# Editing a nanobody against a Pseudonocardia MerR family transcriptional regulator

Target sequence: MTDRPPTRANLASTSAAARSLGVHQSTLSRWASTGVVHPEARTVGGHMRWDLQKLRDELEAAGAVLPTSQD

Starting nanobody, numbered sequentially along the chain: QVQLVESGGGLVQPGGSLRLSCAASGFTISSGAVGWYRQAPGKQRELVARFTSSRPPSYADSVKGRFTISGDNAKNTVYLQMNSLKPEDTAVYYCNARRLDLLSDGGPDEYWGQGTQVTVSS

Predicted starting complex, target first:
Amino acid sequence: MTDRPPTRANLASTSAAARSLGVHQSTLSRWASTGVVHPEARTVGGHMRWDLQKLRDELEAAGAVLPTSQD
Amino acid sequence: QVQLVESGGGLVQPGGSLRLSCAASGFTISSGAVGWYRQAPGKQRELVARFTSSRPPSYADSVKGRFTISGDNAKNTVYLQMNSLKPEDTAVYYCNARRLDLLSDGGPDEYWGQGTQVTVSS
């Protein structure tokens, strides 16, 4: 049993999130714009920021089969 | 061509149990997400449980601890075991399947069954 530490403080850029999934950045952006996935936040300049675990959960709920993450 | 066929609905007294089945054809249940939704008269359809073969299932708070979703890949069938049923569980229960190809530019494919009625009444 460990309560150390699931850190969720770090949010990824769209480019980093897309890279972690092996998809193009434009694909992830389109999924966000069509409501398949939801960024955790947006910067003042409008750039999306992602909680990677939430993103993976949303993709699995949409029917993606993701490999087990080691990142 | 995808087909999802629900079975196992019926009339049951409060506190009783039912087991729903969703037999899939044209869709391999391990290739996506399979779940159960329900819709009571006059209410919106709501997610009850979702299953993938590679991840723990998820449940709505209202059914957690009472319902269990599971899959049998050999039979290509997903089950919903419903225990401790309450009148509030009365609804049409629909099987839903989703598949998102990470390598395509498209959105997710989604399929629905015809529904099976569950009625919990004294």
């Amino acid at each position: 049993m460990t309560d150390r530490p699931p850190t969720r403080a770090n949010l990824a850029s769209t480019s980093a999130a897309a890279r972690s999934l092996g998809v193009h950045q434009s694909t992830l952006s389109r999924w966000a714009s069509t409501g398949v996935v939801h960024p955790e936040a947006r910067t003042v300049g409008g750039h999306m920021r992602w909680d990677l675990q939430k993103l993976r959960d949303e993709l699995e709920a949409a029917g993606a089969v993701l490999p087990t993450s080691q990142d | 061509q995808v087909q999802l066929v629900e079975s196992g609905g019926g009339l049951v007294q409060p506190g009783g149990s039912l087991r729903l089945s969703c037999a899939a054809s044209g869709f391999t249940i391990s290739s996506g997400a399979v779940g159960w939704y329900r819709q009571a008269p006059g209410k919106q359809r709501e997610l009850v449980a979702r299953f993938t073969s590679s991840r723990p299932p998820s449940y709505a708070d209202s059914v957690k601890g009472r319902f269990t979703i599971s899959g049998d890949n050999a039979k290509n069938t997903v089950y919903l075991q419903m225990n401790s049923l309450k009148p509030e569980d009365t609804a049409v229960y629909y099987c839903n399947a989703r598949r998102l190809d990470l390598l395509s530019d498209g959105g997710p494919d989604e399929y629905w069954g015809q529904g099976t009625q569950v009625t919990v009444s004294s």

All structures and binding effects here are computed, not measured.

## CDR1 and its neighboring loops

Problem: Would you keep the nanobody's G32L mutant or drop it?

Solution: Drop it; predicted binding suffers. In CDR1, G32 grazes target G63 and V65, while the leucine mutant has no reliable modelled placement. A site occupied by glycine may lack room for a bulky side chain.

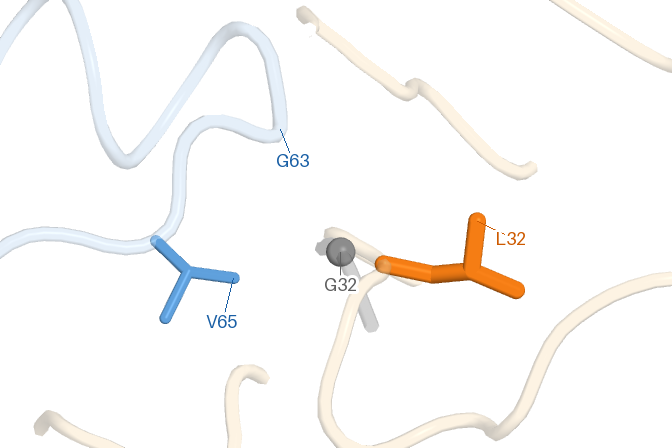
G32L is shown with the old residue in gray, the new one in orange, and target G63 and V65 in blue. In every panel, a dashed line is a polar contact in that particular model; a bond that most other predictions lack is treated as absent in the text.

Problem: Do G32A, R55Y and L100M together affect binding?

Solution: They seem to: computed binding weakens, so the parent sequence stays. Besides enlarging position 32, the edits replace CDR2's R55, which forms a salt bridge with target E60, and CDR3's L100, which rests against target W31, A62 and A64. The mutant's binding arrangement is uncertain, and no single edit can be blamed.

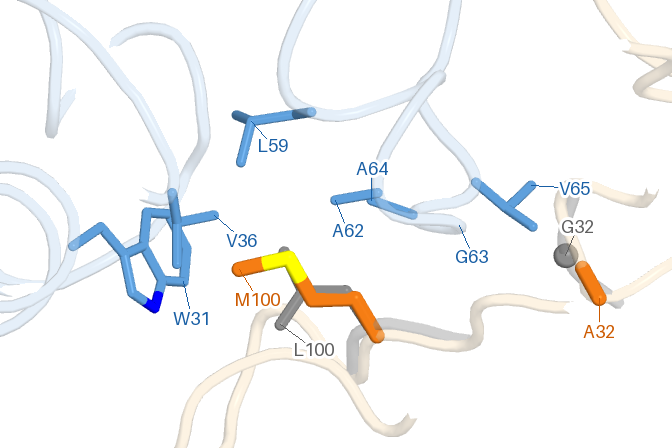
L100M and G32A are shown with target residues including W31, A62, G63 and A64.

Problem: Say we engineer in S31Q, S54R and D105P. Gain, loss, or no real change?

Solution: A predicted gain, and this mutant becomes the parent sequence. Q31 brushes target G63 and V65 as serine did. Position 54, previously without a stable contact, now just reaches target V65, L66 and T68. In CDR3, P105 keeps a backbone hydrogen bond to target R30 but gives up aspartate's salt bridge and packing there. Proline may steady the loop, though the contacts do not explain the gain.

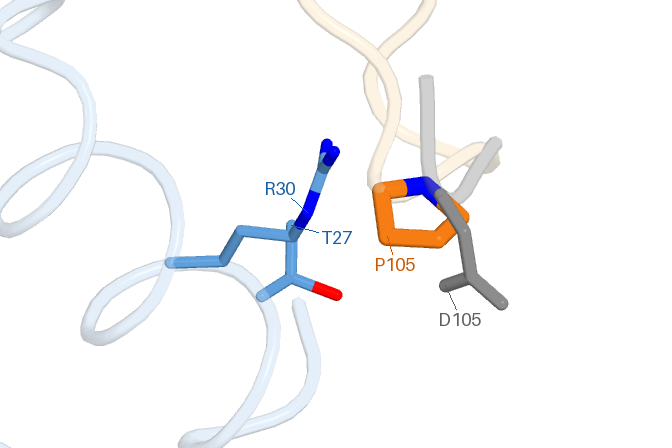
D105P is shown beside target T27 and R30.

## The CDR2 arginines and the hydrophobic patch

Problem: How would R54M with L102R change the interaction?

Solution: It would greatly weaken it in the prediction, so neither edit stays. The parent's R54 makes only glancing contacts, whereas L102 in CDR3 nestles against target V23, W31, A64 and L66. No dependable complex emerges. A charge in that hydrophobic patch is a plausible cause, although R54M may contribute.

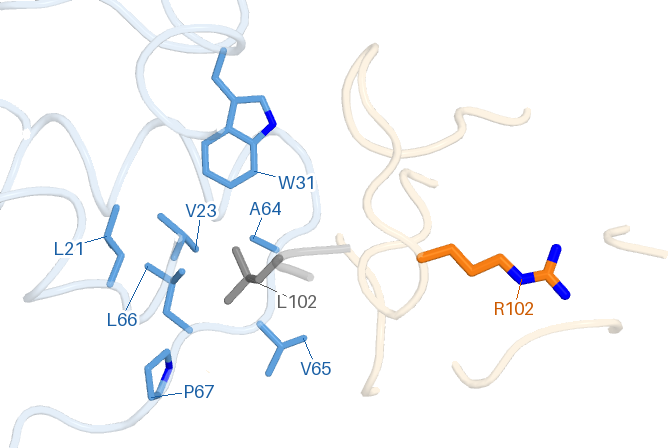
L102R is overlaid on the parent's pose near target V23, W31, A64 and L66.

Problem: Would you keep or drop a mutant carrying R55L and L102Q?

Solution: Drop it; modelled binding suffers badly. Leucine cannot reproduce R55's salt bridges to target D57 and E60, and glutamine brings a polar amide to L102's nonpolar site. The mutant cannot be placed reliably, and the two effects cannot be separated.

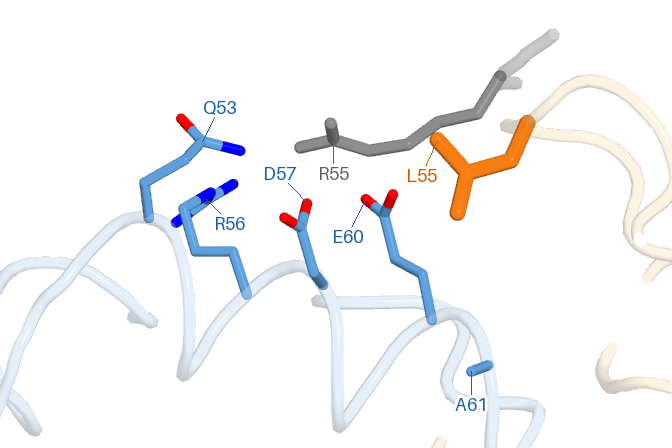
R55L is shown with target Q53, R56, D57, E60 and A61.

## Around target G63 and V65

Problem: Does G32Y affect how the nanobody binds?

Solution: It seems to: predicted binding weakens sharply, and glycine stays. Its light touch on target G63 and V65 gives way to an uncertain complex. Together with G32L, this suggests that large side chains crowd the site.

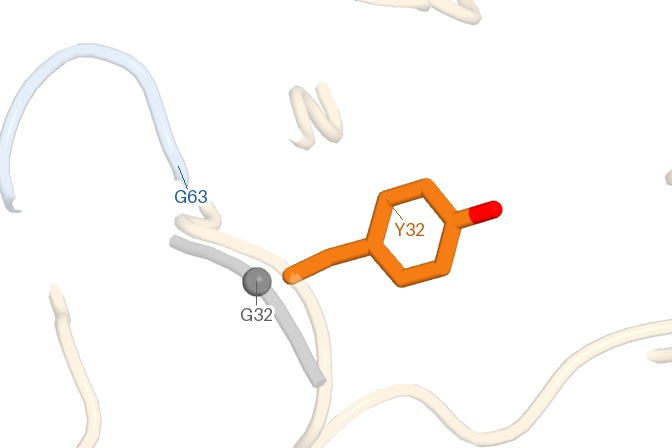
G32Y is shown next to target G63.

Problem: Suppose we introduce L100V and P105Y. Gain, loss, or no real change?

Solution: A large computed loss, so both are discarded. The parent's L100 lies against target W31, A62 and A64 and shares a backbone-to-backbone hydrogen bond with target G63. The mutant has no convincing bound structure. Shorter, beta-branched valine might fit poorly, or tyrosine might reshape the loop where P105 bonds to target R30.

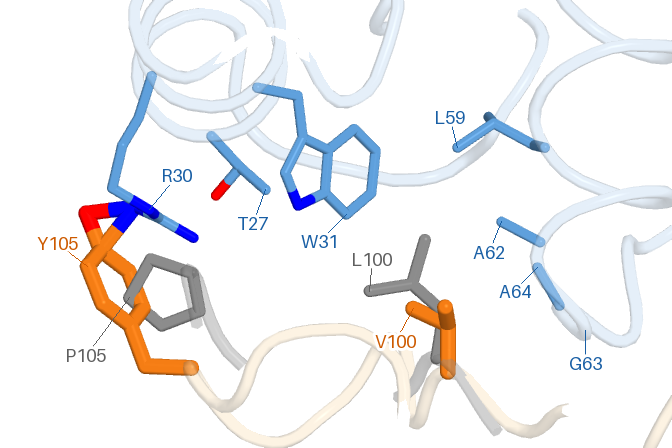
L100V and P105Y are shown with target residues including R30, W31, A62 and G63.

Problem: How would S30G change the interaction?

Solution: It likely wouldn't, by the prediction, and the parent sequence stays. Either residue at this CDR1 position only skims target V65, so the serine side chain seems to add little. The backbone hydrogen bond from binder P105 to target R30 disappears without evident cost.

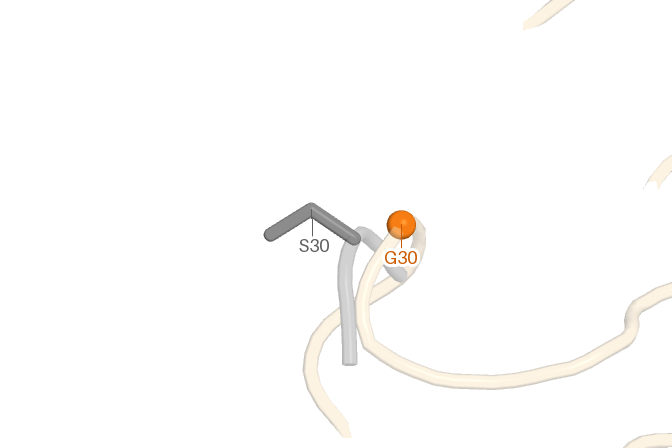
S30G is shown with no target residue close enough to draw.

Problem: Is R54E an edit to keep or to drop?

Solution: Drop it; binding is expected to suffer. Glutamate retains faint contacts with target L66 and T68 but loses the one with V65. That small difference explains little. The charge reversal may matter more, since CDR2 faces the target's acidic D57 and E60.

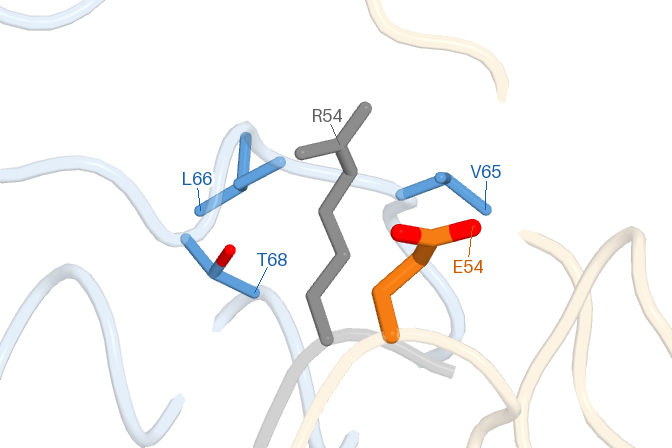
R54E is shown with target V65, L66 and T68.

## CDR3 against target W31

Problem: Tell me whether Q31Y, L100N and L102I together affect binding.

Solution: They seem to: modelled binding weakens greatly, and none is retained. The parent's Q31 is peripheral, but both its leucines press against target W31 and A64. Asparagine makes one position polar, while isoleucine moves the other's branch point. Either could spoil the fit, but the mutant yields no trustworthy structure to check.

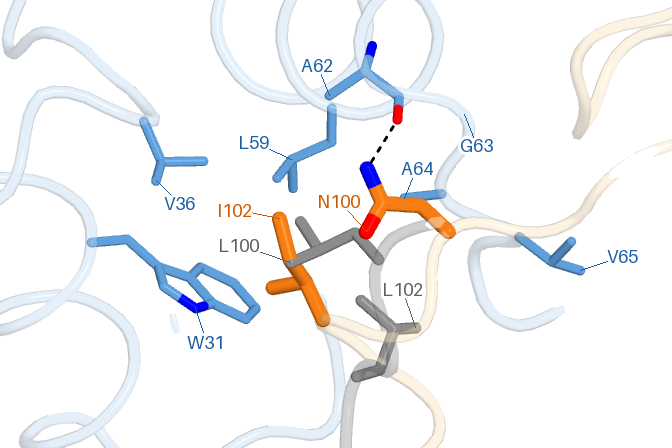
L100N and L102I are shown with target residues including W31, A62 and A64.

Problem: Say we build in L102F and S104G. Gain, loss, or no real change?

Solution: A large predicted loss, leaving the parent sequence in place. Phenylalanine puts a broad ring in L102's hydrophobic site. Glycine replaces a serine that lightly touches target T27 and W31, and it may loosen CDR3. Where this mutant would sit on the target is unclear.

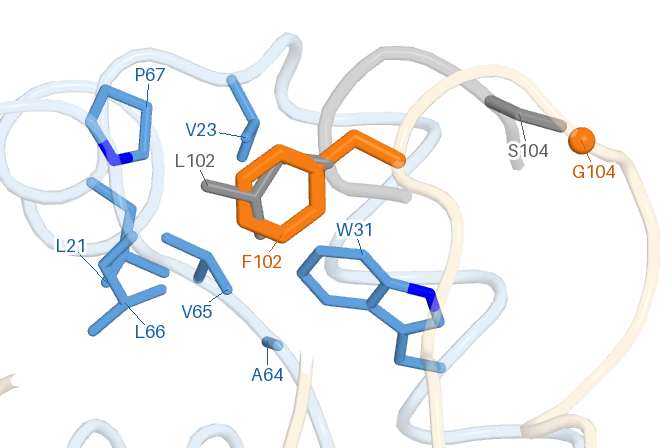
L102F and S104G are shown with target residues including V23, W31 and L66.

Problem: How would R54G, L100F and L102R change the interaction?

Solution: They would be expected to weaken it severely, so all are dropped. The edits remove CDR2 charge, enlarge the residue facing target A62, and again bring arginine to the nonpolar patch. No credible placement results. Both mutants containing L102R fare poorly, though neither isolates it.

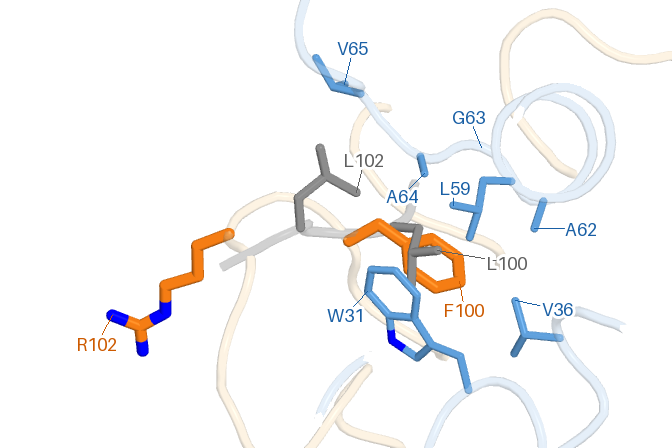
L100F and L102R are shown with target residues including W31, V36, A62 and A64.

Problem: Would you keep or drop L102F on its own?

Solution: Drop it; computed binding suffers. Phenylalanine preserves leucine's contacts with target V23, W31, A64 and L66 and adds V65, but binder G106 loses its backbone hydrogen bond to target W31. The ring may nudge the loop out of position. The larger loss alongside S104G suggests that the glycine edit does further harm in that pairing.

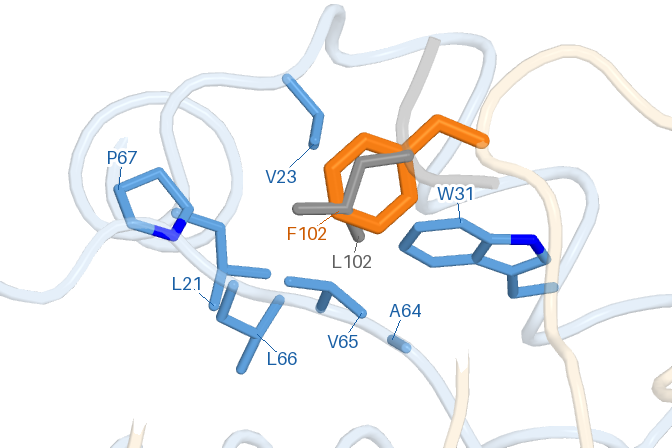
L102F is shown among target residues including V23, W31, A64, V65 and L66.

Problem: Do G106A and G107P affect how the nanobody binds?

Solution: They seem to: predicted binding improves, and both join the parent sequence. Position 106 trades its backbone hydrogen bond to target W31 for a light touch, and position 107 grazes target V36 instead of R30. Binder S104's backbone now bonds to W31, while binder P105 loses its hydrogen bond to target R30 but settles against T27 and R30. Replacing flexible glycines may favor a loop shape that fits this helix.

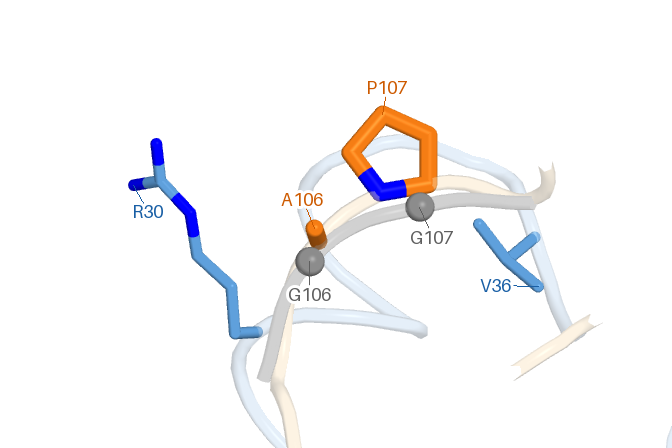
G106A and G107P are shown with target R30 and V36.

## The helix faces at target E60 and R30

Problem: Say we engineer R55P into the binder. Gain, loss, or no real change?

Solution: A modelled gain, and the edit is carried forward. R55 pairs with target E60 but also lies near the like-charged target R56. Proline has no lasting target contact, yet binder A33, T52 and S53 gain packing against target A61, E60 and V65, respectively. Binder L102 loses its packing with target W31 and A64. Relieved repulsion or a reshaped CDR2 may let the nanobody seat differently.

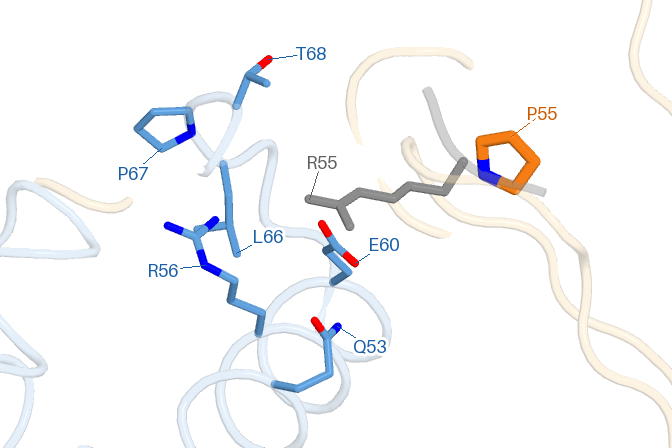
R55P is shown with target residues including Q53, R56 and E60.

Problem: How would S104N and P105T change the interaction?

Solution: They would weaken it greatly in the prediction, so the parent sequence stands. The backbones of binder residues 104, 105 and 106 all lose hydrogen bonds to target W31. T105 still leans on target R30 but no longer on T27, and renewed packing between binder L102 and target W31 does not compensate. Together, the edits probably distort this turn.

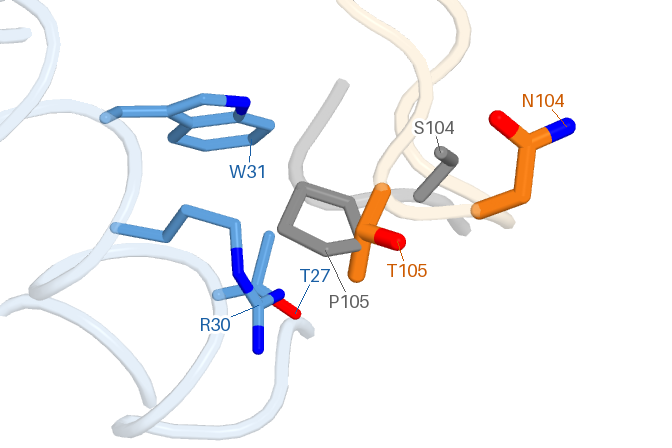
S104N and P105T are shown with target T27, R30 and W31.

## The whole interface

The best design carries S31Q, S54R, R55P, D105P, G106A and G107P, and is predicted to bind far better than the starting nanobody.

Final sequence: QVQLVESGGGLVQPGGSLRLSCAASGFTISQGAVGWYRQAPGKQRELVARFTSRPPPSYADSVKGRFTISGDNAKNTVYLQMNSLKPEDTAVYYCNARRLDLLSPAPPDEYWGQGTQVTVSS

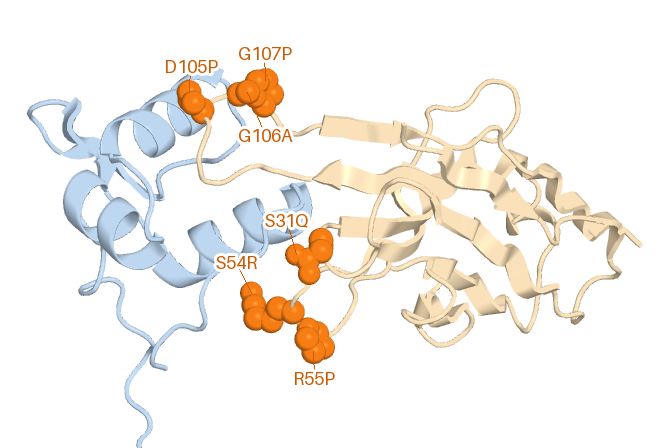
The final complex is shown with the target in pale blue, the binder in pale orange, and side chains that differ from the start as orange spheres.

The predictions favor leucines at binder positions 100 and 102. In the confidently modelled final complex, L100 covers target W31, A62 and A64 and bonds to the backbone of G63, while L102 meets target V23 and L66. Every mutant replacing either leucine fares worse, though only L102F is tested alone.

They also favor a proline-rich CDR3 turn. The backbones of binder S104, P105 and A106 hydrogen-bond to target W31, with P105 resting on target T27 and R30, and P108 on target V36 and A62.

In CDR2, the preferred combination is proline at 55 and arginine at 54, which now forms salt bridges with target D57 and E60. Supporting contacts come from binder A33 and R50 on target A61, T52 on target E60, S53 on target V65, and R98 on target A62.

The computed results argue against bulk at binder position 32, negative charge at 54, polar or aromatic replacements for the two leucines, and changing S104 and P105 together.